How does a binder grip a surface where prolines and aromatic rings lie among charged side chains? The rings call for close nonpolar packing, while the charges need partners or access to water. This site on a sugar transporter from the TACK group poses that problem to a 93-residue minibinder. Every structure and outcome here is computed, and none comes from a binding experiment.

Target: MTWEERQRIIEEIVQELNKREEIVLAVLHGGFLTSQVFRDIDIAVYTEHTVPPQQEPQYIDELREQLEKKIKQPVDIQLLDYAPPTFQQKALQGKILIERKPGIRAILLHHAKEEVRRLNKVRSL

Starting binder, the first working design: MTLTVEVEVKGKKAKKKVSVPESAERVRAAVELQLAGGDTISVFAKMYRDTASVFVWDGNTFAYVSFLLEKGETVTLDLEVNGRPVRVTVRRD

The two are predicted to dock like this:
Amino acid sequence: MTWEERQRIIEEIVQELNKREEIVLAVLHGGFLTSQVFRDIDIAVYTEHTVPPQQEPQYIDELREQLEKKIKQPVDIQLLDYAPPTFQQKALQGKILIERKPGIRAILLHHAKEEVRRLNKVRSL
Amino acid sequence: MTLTVEVEVKGKKAKKKVSVPESAERVRAAVELQLAGGDTISVFAKMYRDTASVFVWDGNTFAYVSFLLEKGETVTLDLEVNGRPVRVTVRRD
């Protein structure tokens, strides 16, 4: 898949994600961004806990189906709202697709880094 | 990997065990505990590699904690949600 084809797919993803007002931040990460070969397109989204924890699996499945129908590529959706901080730190360094609140990615990444640092202190003891 | 999550409130317990392939980097387990009077305590545990997050939800308020959980390890958390003590035990096999 050429870089131009990947850019068109990214634009289609952004169009679909923008239809969902609860998505405050969406980031593209993983192999689609960094590798010539990929299994699926990794997209992490943040909803400010608008999606309750009980509904996470259904929300993820519905969003995945919406995107896969449009772009015809395998998609892996992750919800940053309830993810462990090590995952948050990894994903939040990806490419911003949607940022409805200016600077929210930087705030979330800072919090994830601080939590990871705290966990590493515990491990050292 | 197998993740076991147990919640206890005032002697009542509920447990959930979830197994995923060893190649999986992420796992989610959810368990609910019905209390007298119709209240429900929900617990959600998520793992990414060796890091876990636990959310305890009473329908209105949640408590959250992240911690390291290595293979073979058990962690017991004494949390409080809206003034209610909740004990959560998470084991990774």

## Position 28

Problem: What does R to W at position 28, on binder strand 3, do?

Solution: The mutant scores far below the working design. Arginine forms a salt bridge with target E56, hydrogen-bonds to the P53 backbone and rests against P57. Tryptophan yields no reliable binding pose, plausibly because it cannot replace the charge.

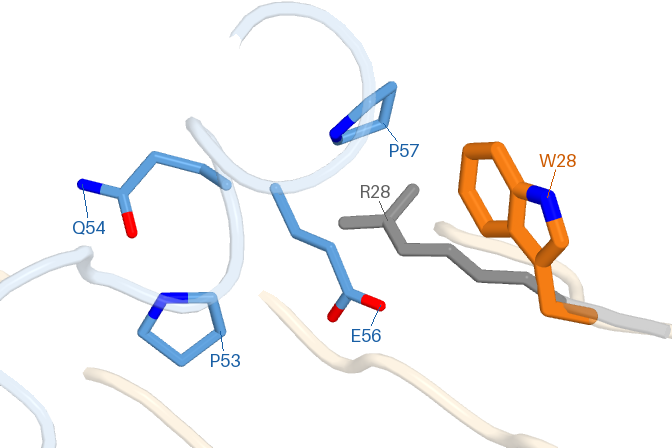
R (gray) to W (orange) at binder position 28, with target P53, Q54, E56 and P57 (blue). Each close-up shows one of several predicted models, with close polar atoms joined by dashes; a bond that most other predictions lack is treated as absent in the text.

## Position 68

Problem: How does L to Y at position 68, on binder strand 6, fare?

Solution: A much weaker binder is expected. Leucine lies against target L119 and R123, whereas the mutant has no dependable placement. The larger ring may be hard to accommodate in this version of the binder.

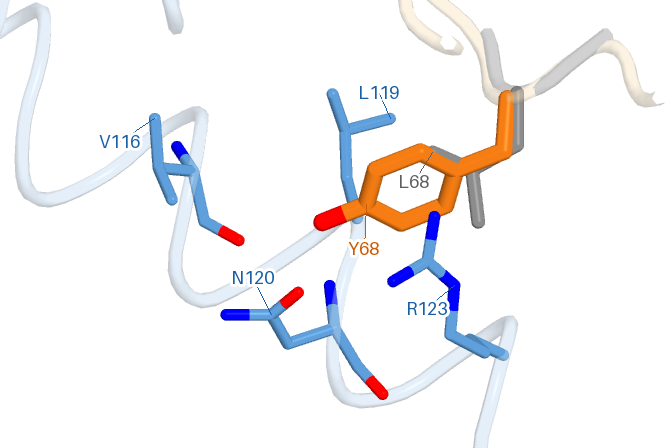
L to Y at position 68, overlaid on the earlier pose beside target L119, N120 and R123.

## Position 42

Problem: What follows from S to V at position 42, on binder strand 4?

Solution: It scores far below the working design, with no trustworthy pose. Serine only grazes target Q54, so the contacts do not explain the drop.

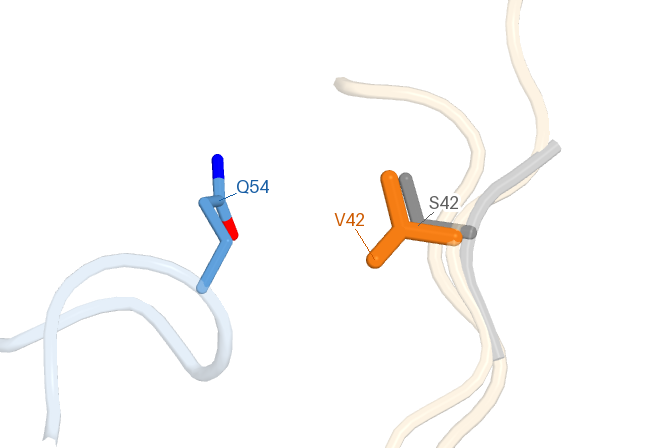
S to V at position 42, with target Q54.

## Positions 55 and 64

Problem: What about F to N at position 55 with Y to F at position 64, on binder strands 5 and 6?

Solution: This pair scores below the working design. N55 keeps target Y82 and adds P53, while F64 trades a glancing touch on P85 for packing against Y82. Binder Y48 gains a backbone hydrogen bond to target T86, and binder E73 a salt bridge to target R123. However, binder R28 loses its hold on target P53, E56 and P57, which may outweigh those gains.

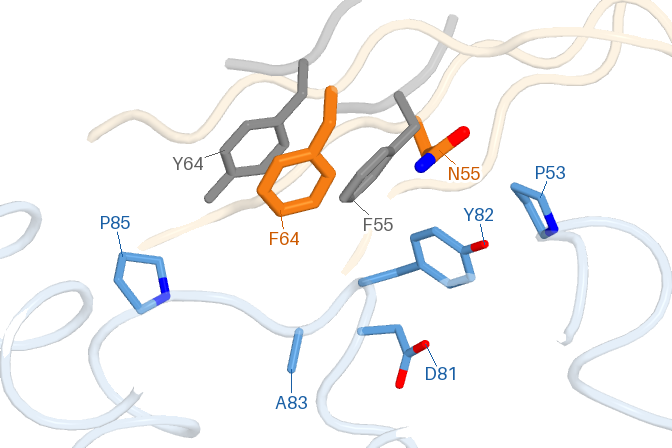
F to N at position 55 and Y to F at position 64, with target P53, Y82 and P85.

## Position 53

Problem: What happens with S to E at position 53, on binder strand 5?

Solution: Predicted binding is far weaker, and the pose is uncertain. Serine sits against target P84, where a long, charged glutamate probably fits poorly.

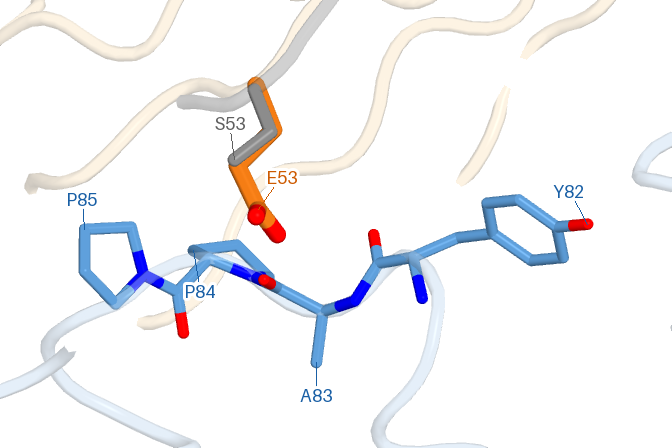
S to E at position 53, overlaid on the earlier pose beside target Y82 through P85.

## Position 28

Problem: How does the binder respond to R to L at position 28?

Solution: The mutant scores far below the working design and cannot be placed reliably. Like tryptophan, leucine offers neither a charge for target E56 nor arginine's flexible polar reach to the P53 backbone, suggesting that packing alone is insufficient.

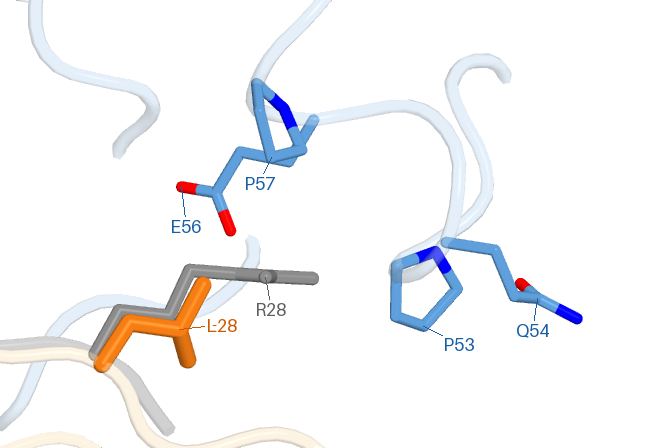
R to L at position 28, overlaid on the earlier pose beside target P53, E56 and P57.

## Positions 26 and 47

Problem: What comes of R to K at position 26 with M to R at position 47, on binder strands 3 and 4?

Solution: The result is expected to be a far weaker binder, with no clear pose. Beforehand, R26 pairs with target D76 and leans on F87, while M47 skims P84. Lysine's shorter reach or the added charge at 47 could be responsible.

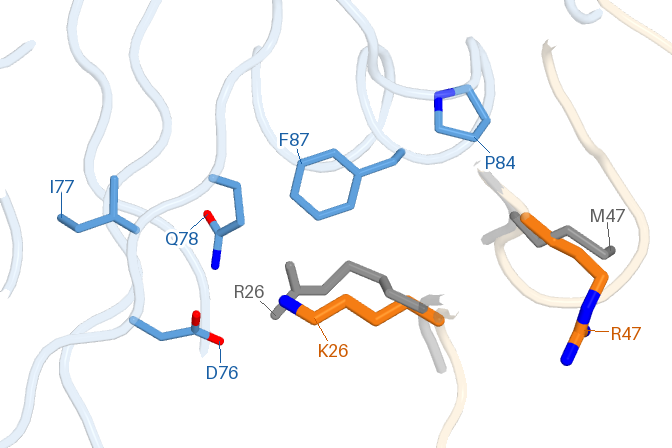
R to K at position 26 and M to R at position 47, overlaid on the earlier pose beside target D76, P84 and F87.

## Position 66

Problem: What does S to D at position 66, on binder strand 6, do?

Solution: This mutant scores above the working design and replaces it. Aspartate retains the contact with target P85 and reaches E115, although their like charges should repel. Elsewhere, binder K46 gains a hydrogen bond to the backbone of target Y82, binder F62 packs against that residue, and binder S53 eases off target P84. The benefit may come from this wider adjustment.

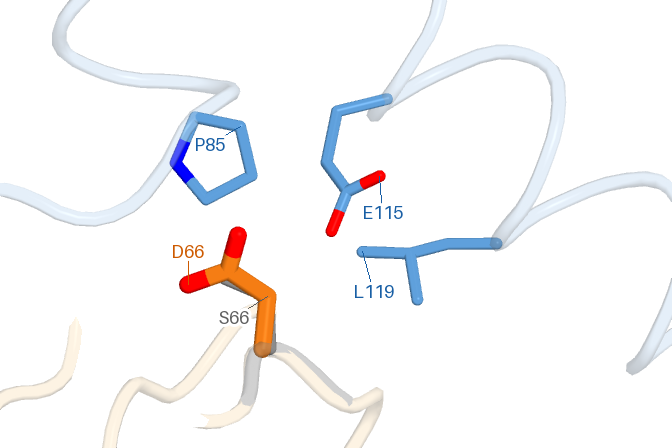
S to D at position 66, with target P85, E115 and L119.

## Positions 62 and 67

Problem: How do F to A at position 62 and F to R at position 67, both on binder strand 6, fare?

Solution: Together they score far below the working design, leaving the pose in doubt. F62 covers target H49, P53 and Y82, whereas F67 hardly meets L119. Losing the ring at 62 is a plausible cause, though neither swap is tested alone.

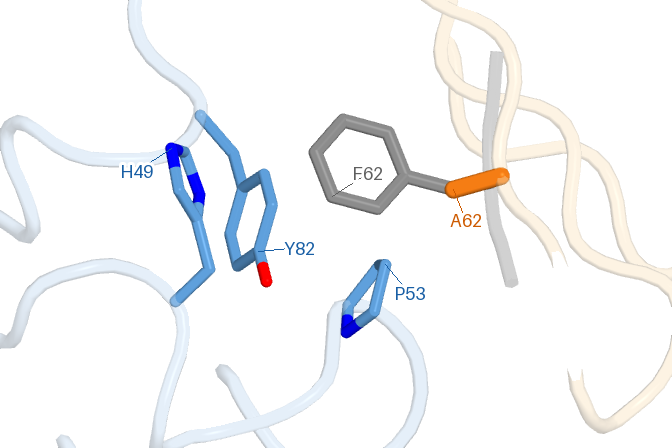
F to A at position 62, overlaid on the earlier pose beside target H49, P53 and Y82.

## Position 53

Problem: What follows from S to T at position 53 of the binder?

Solution: Much weaker binding is predicted, without a dependable pose. Serine now only brushes target A83, P84 and P85. Threonine keeps a hydroxyl, so its extra methyl may be the difficulty, though such light contacts cannot establish that.

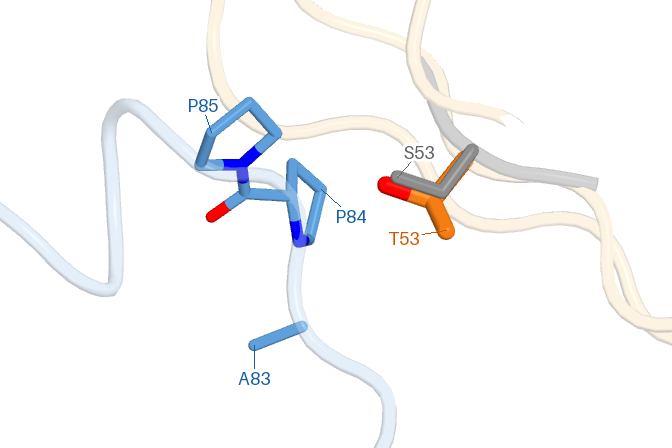
S to T at position 53, overlaid on the earlier pose beside target A83, P84 and P85.

## Positions 32 and 68

Problem: What about E to R at position 32, on binder strand 3, with L to W at position 68?

Solution: The mutant scores far below the working design, and no convincing complex emerges. E32 hydrogen-bonds to target Q54, while L68 touches L119 and R123 and bonds to the latter through its backbone. Either the charge reversal or the added bulk could disturb these contacts.

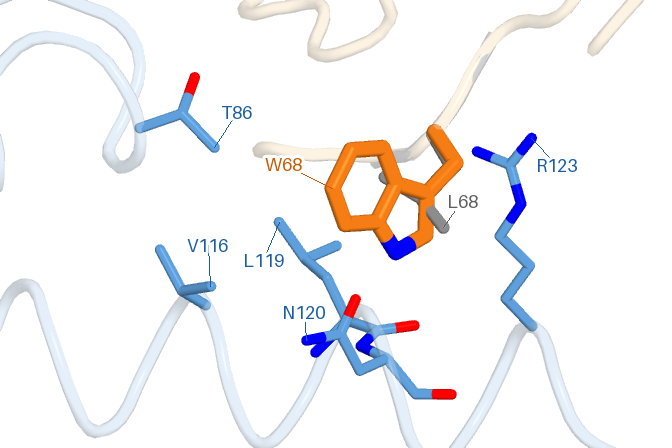
L to W at position 68, with target L119, N120 and R123.

## Positions 44 and 64

Problem: What happens with F to N at position 44, on binder strand 4, plus Y to R at position 64?

Solution: A stronger binder is expected, and both swaps join the working design. N44 gives up phenylalanine's packing on target P53 and Q54, only brushing P53. Where Y64 has no lasting contact, R64 hydrogen-bonds to the backbone of target A83. Binder S53 also regains target P84, while binder F62 leaves P53. Arginine's reach to a backbone oxygen may help, but the swaps' effects cannot be separated.

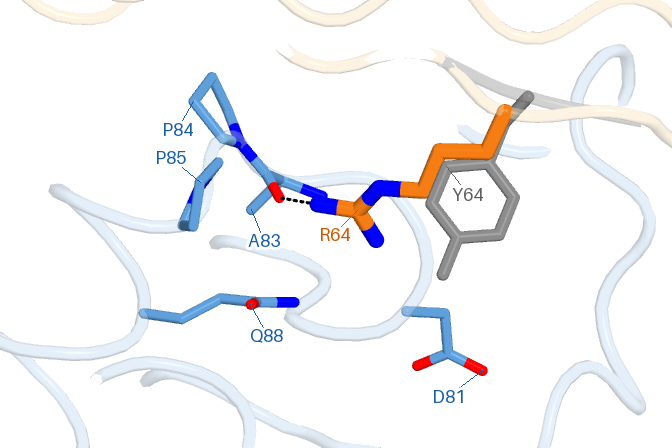
Y to R at position 64, with target D81, A83 and P84.

## Positions 53 and 66

Problem: How does the binder respond to S to G at position 53 with D to N at position 66?

Solution: It scores far below the working design and lacks a reliable pose. S53 rests on target P84, and D66 on P85 near E115. Glycine removes a packing side chain and may loosen the strand, while asparagine removes a charge. Either could matter.

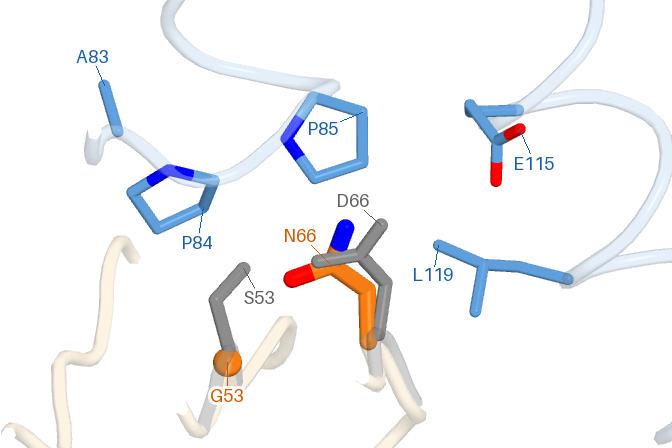
S to G at position 53 and D to N at position 66, overlaid on the earlier pose beside target P84, P85 and E115.

## Positions 55 and 68

Problem: What comes of F to V at position 55 with L to Y at position 68 in the binder?

Solution: The pair scores above the working design and is carried forward. V55 keeps target Y82 and adds P53. Y68 keeps target L119, adds R123 and hydrogen-bonds to N120, as suits a ring with a polar tip. Binder R64 gains a bond to the target's D81 backbone, and binder K46 and D66 settle against E56 and E115, respectively. Meanwhile, K46 loses its bond to target Y82, and binder T51 leaves P84 and P85. Since the tyrosine swap alone scores far below the starting binder, its effect seems to depend on V55, the intervening swaps or both.

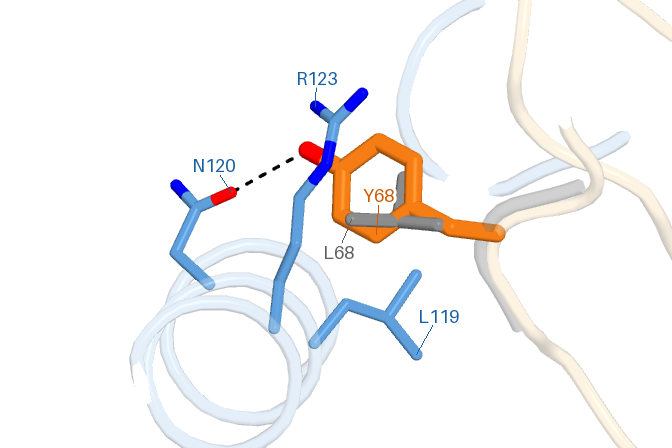
L to Y at position 68, with target L119, N120 and R123.

## Positions 46 and 67

Problem: What does K to R at position 46, on binder strand 4, do alongside F to Y at position 67?

Solution: The mutant scores about level with the working design, which stays. R46 preserves the salt bridge to target E56 and packing on Y82 and P84, trading packing on E56 for a P53 backbone bond. Either ring at 67 merely grazes target L119. Binder D50 pairs with target R123 and binder Y68 packs against N120, but the added contacts bring no evident benefit.

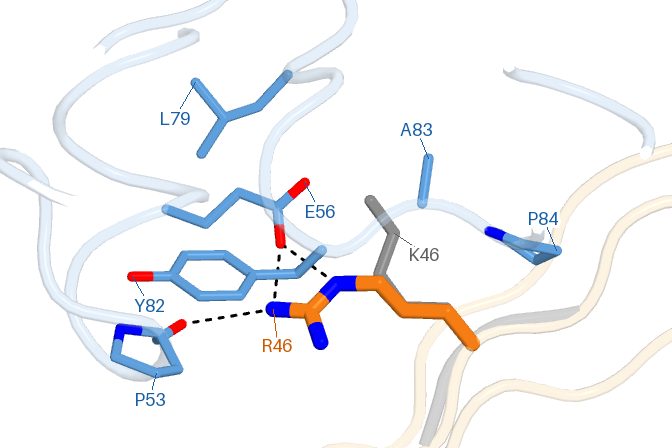
K to R at position 46, with target P53, E56, Y82 and P84.

## Position 53

Problem: How does S to W at position 53 of the binder fare?

Solution: It is expected to be a far weaker binder, with no credible pose. Serine's spot against target P84 probably has too little room for tryptophan, in keeping with the glutamate and threonine results.

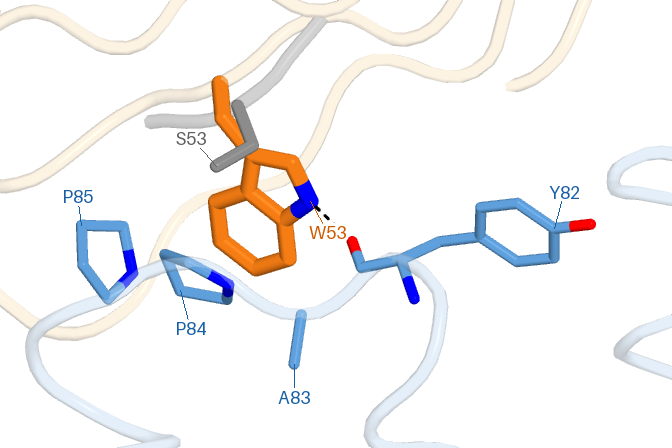
S to W at position 53, with target Y82 through P85.

## What the target wants

The best design, which scores far above the start, carries F to N at position 44, F to V at 55, Y to R at 64, S to D at 66 and L to Y at 68.

Final binder: MTLTVEVEVKGKKAKKKVSVPESAERVRAAVELQLAGGDTISVNAKMYRDTASVVVWDGNTFARVDFYLEKGETVTLDLEVNGRPVRVTVRRD

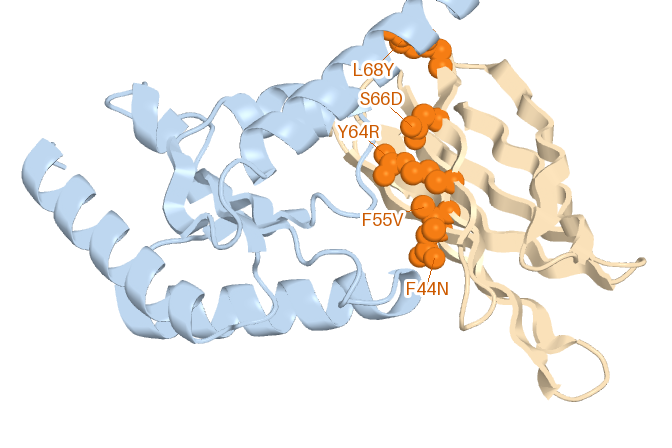
The final complex, with the target pale blue, the binder pale orange and changed side chains as orange spheres.

The predictions favor positive binder side chains facing the target's acids: R26 at D76, and R28 plus lysine or arginine at 46 near E56. They favor binder Y48 over target P84, T86 and F87, T51 bonded to T86, and a small serine at 53 against P84. Binder V55, W57 and F62 supply nonpolar cover around target H49, P53 and Y82.

Along binder strand 6, they favor R64 bonding to the target backbone, D66 against P85 despite nearby E115, and Y68 on the helix bearing L119, N120 and R123. R64 and Y68 are supported only in combination with other swaps.

The predictions argue against nonpolar replacements for binder R28, anything larger than serine at 53, and valine at 42. Less directly, they discourage disturbing R26, E32 or F62.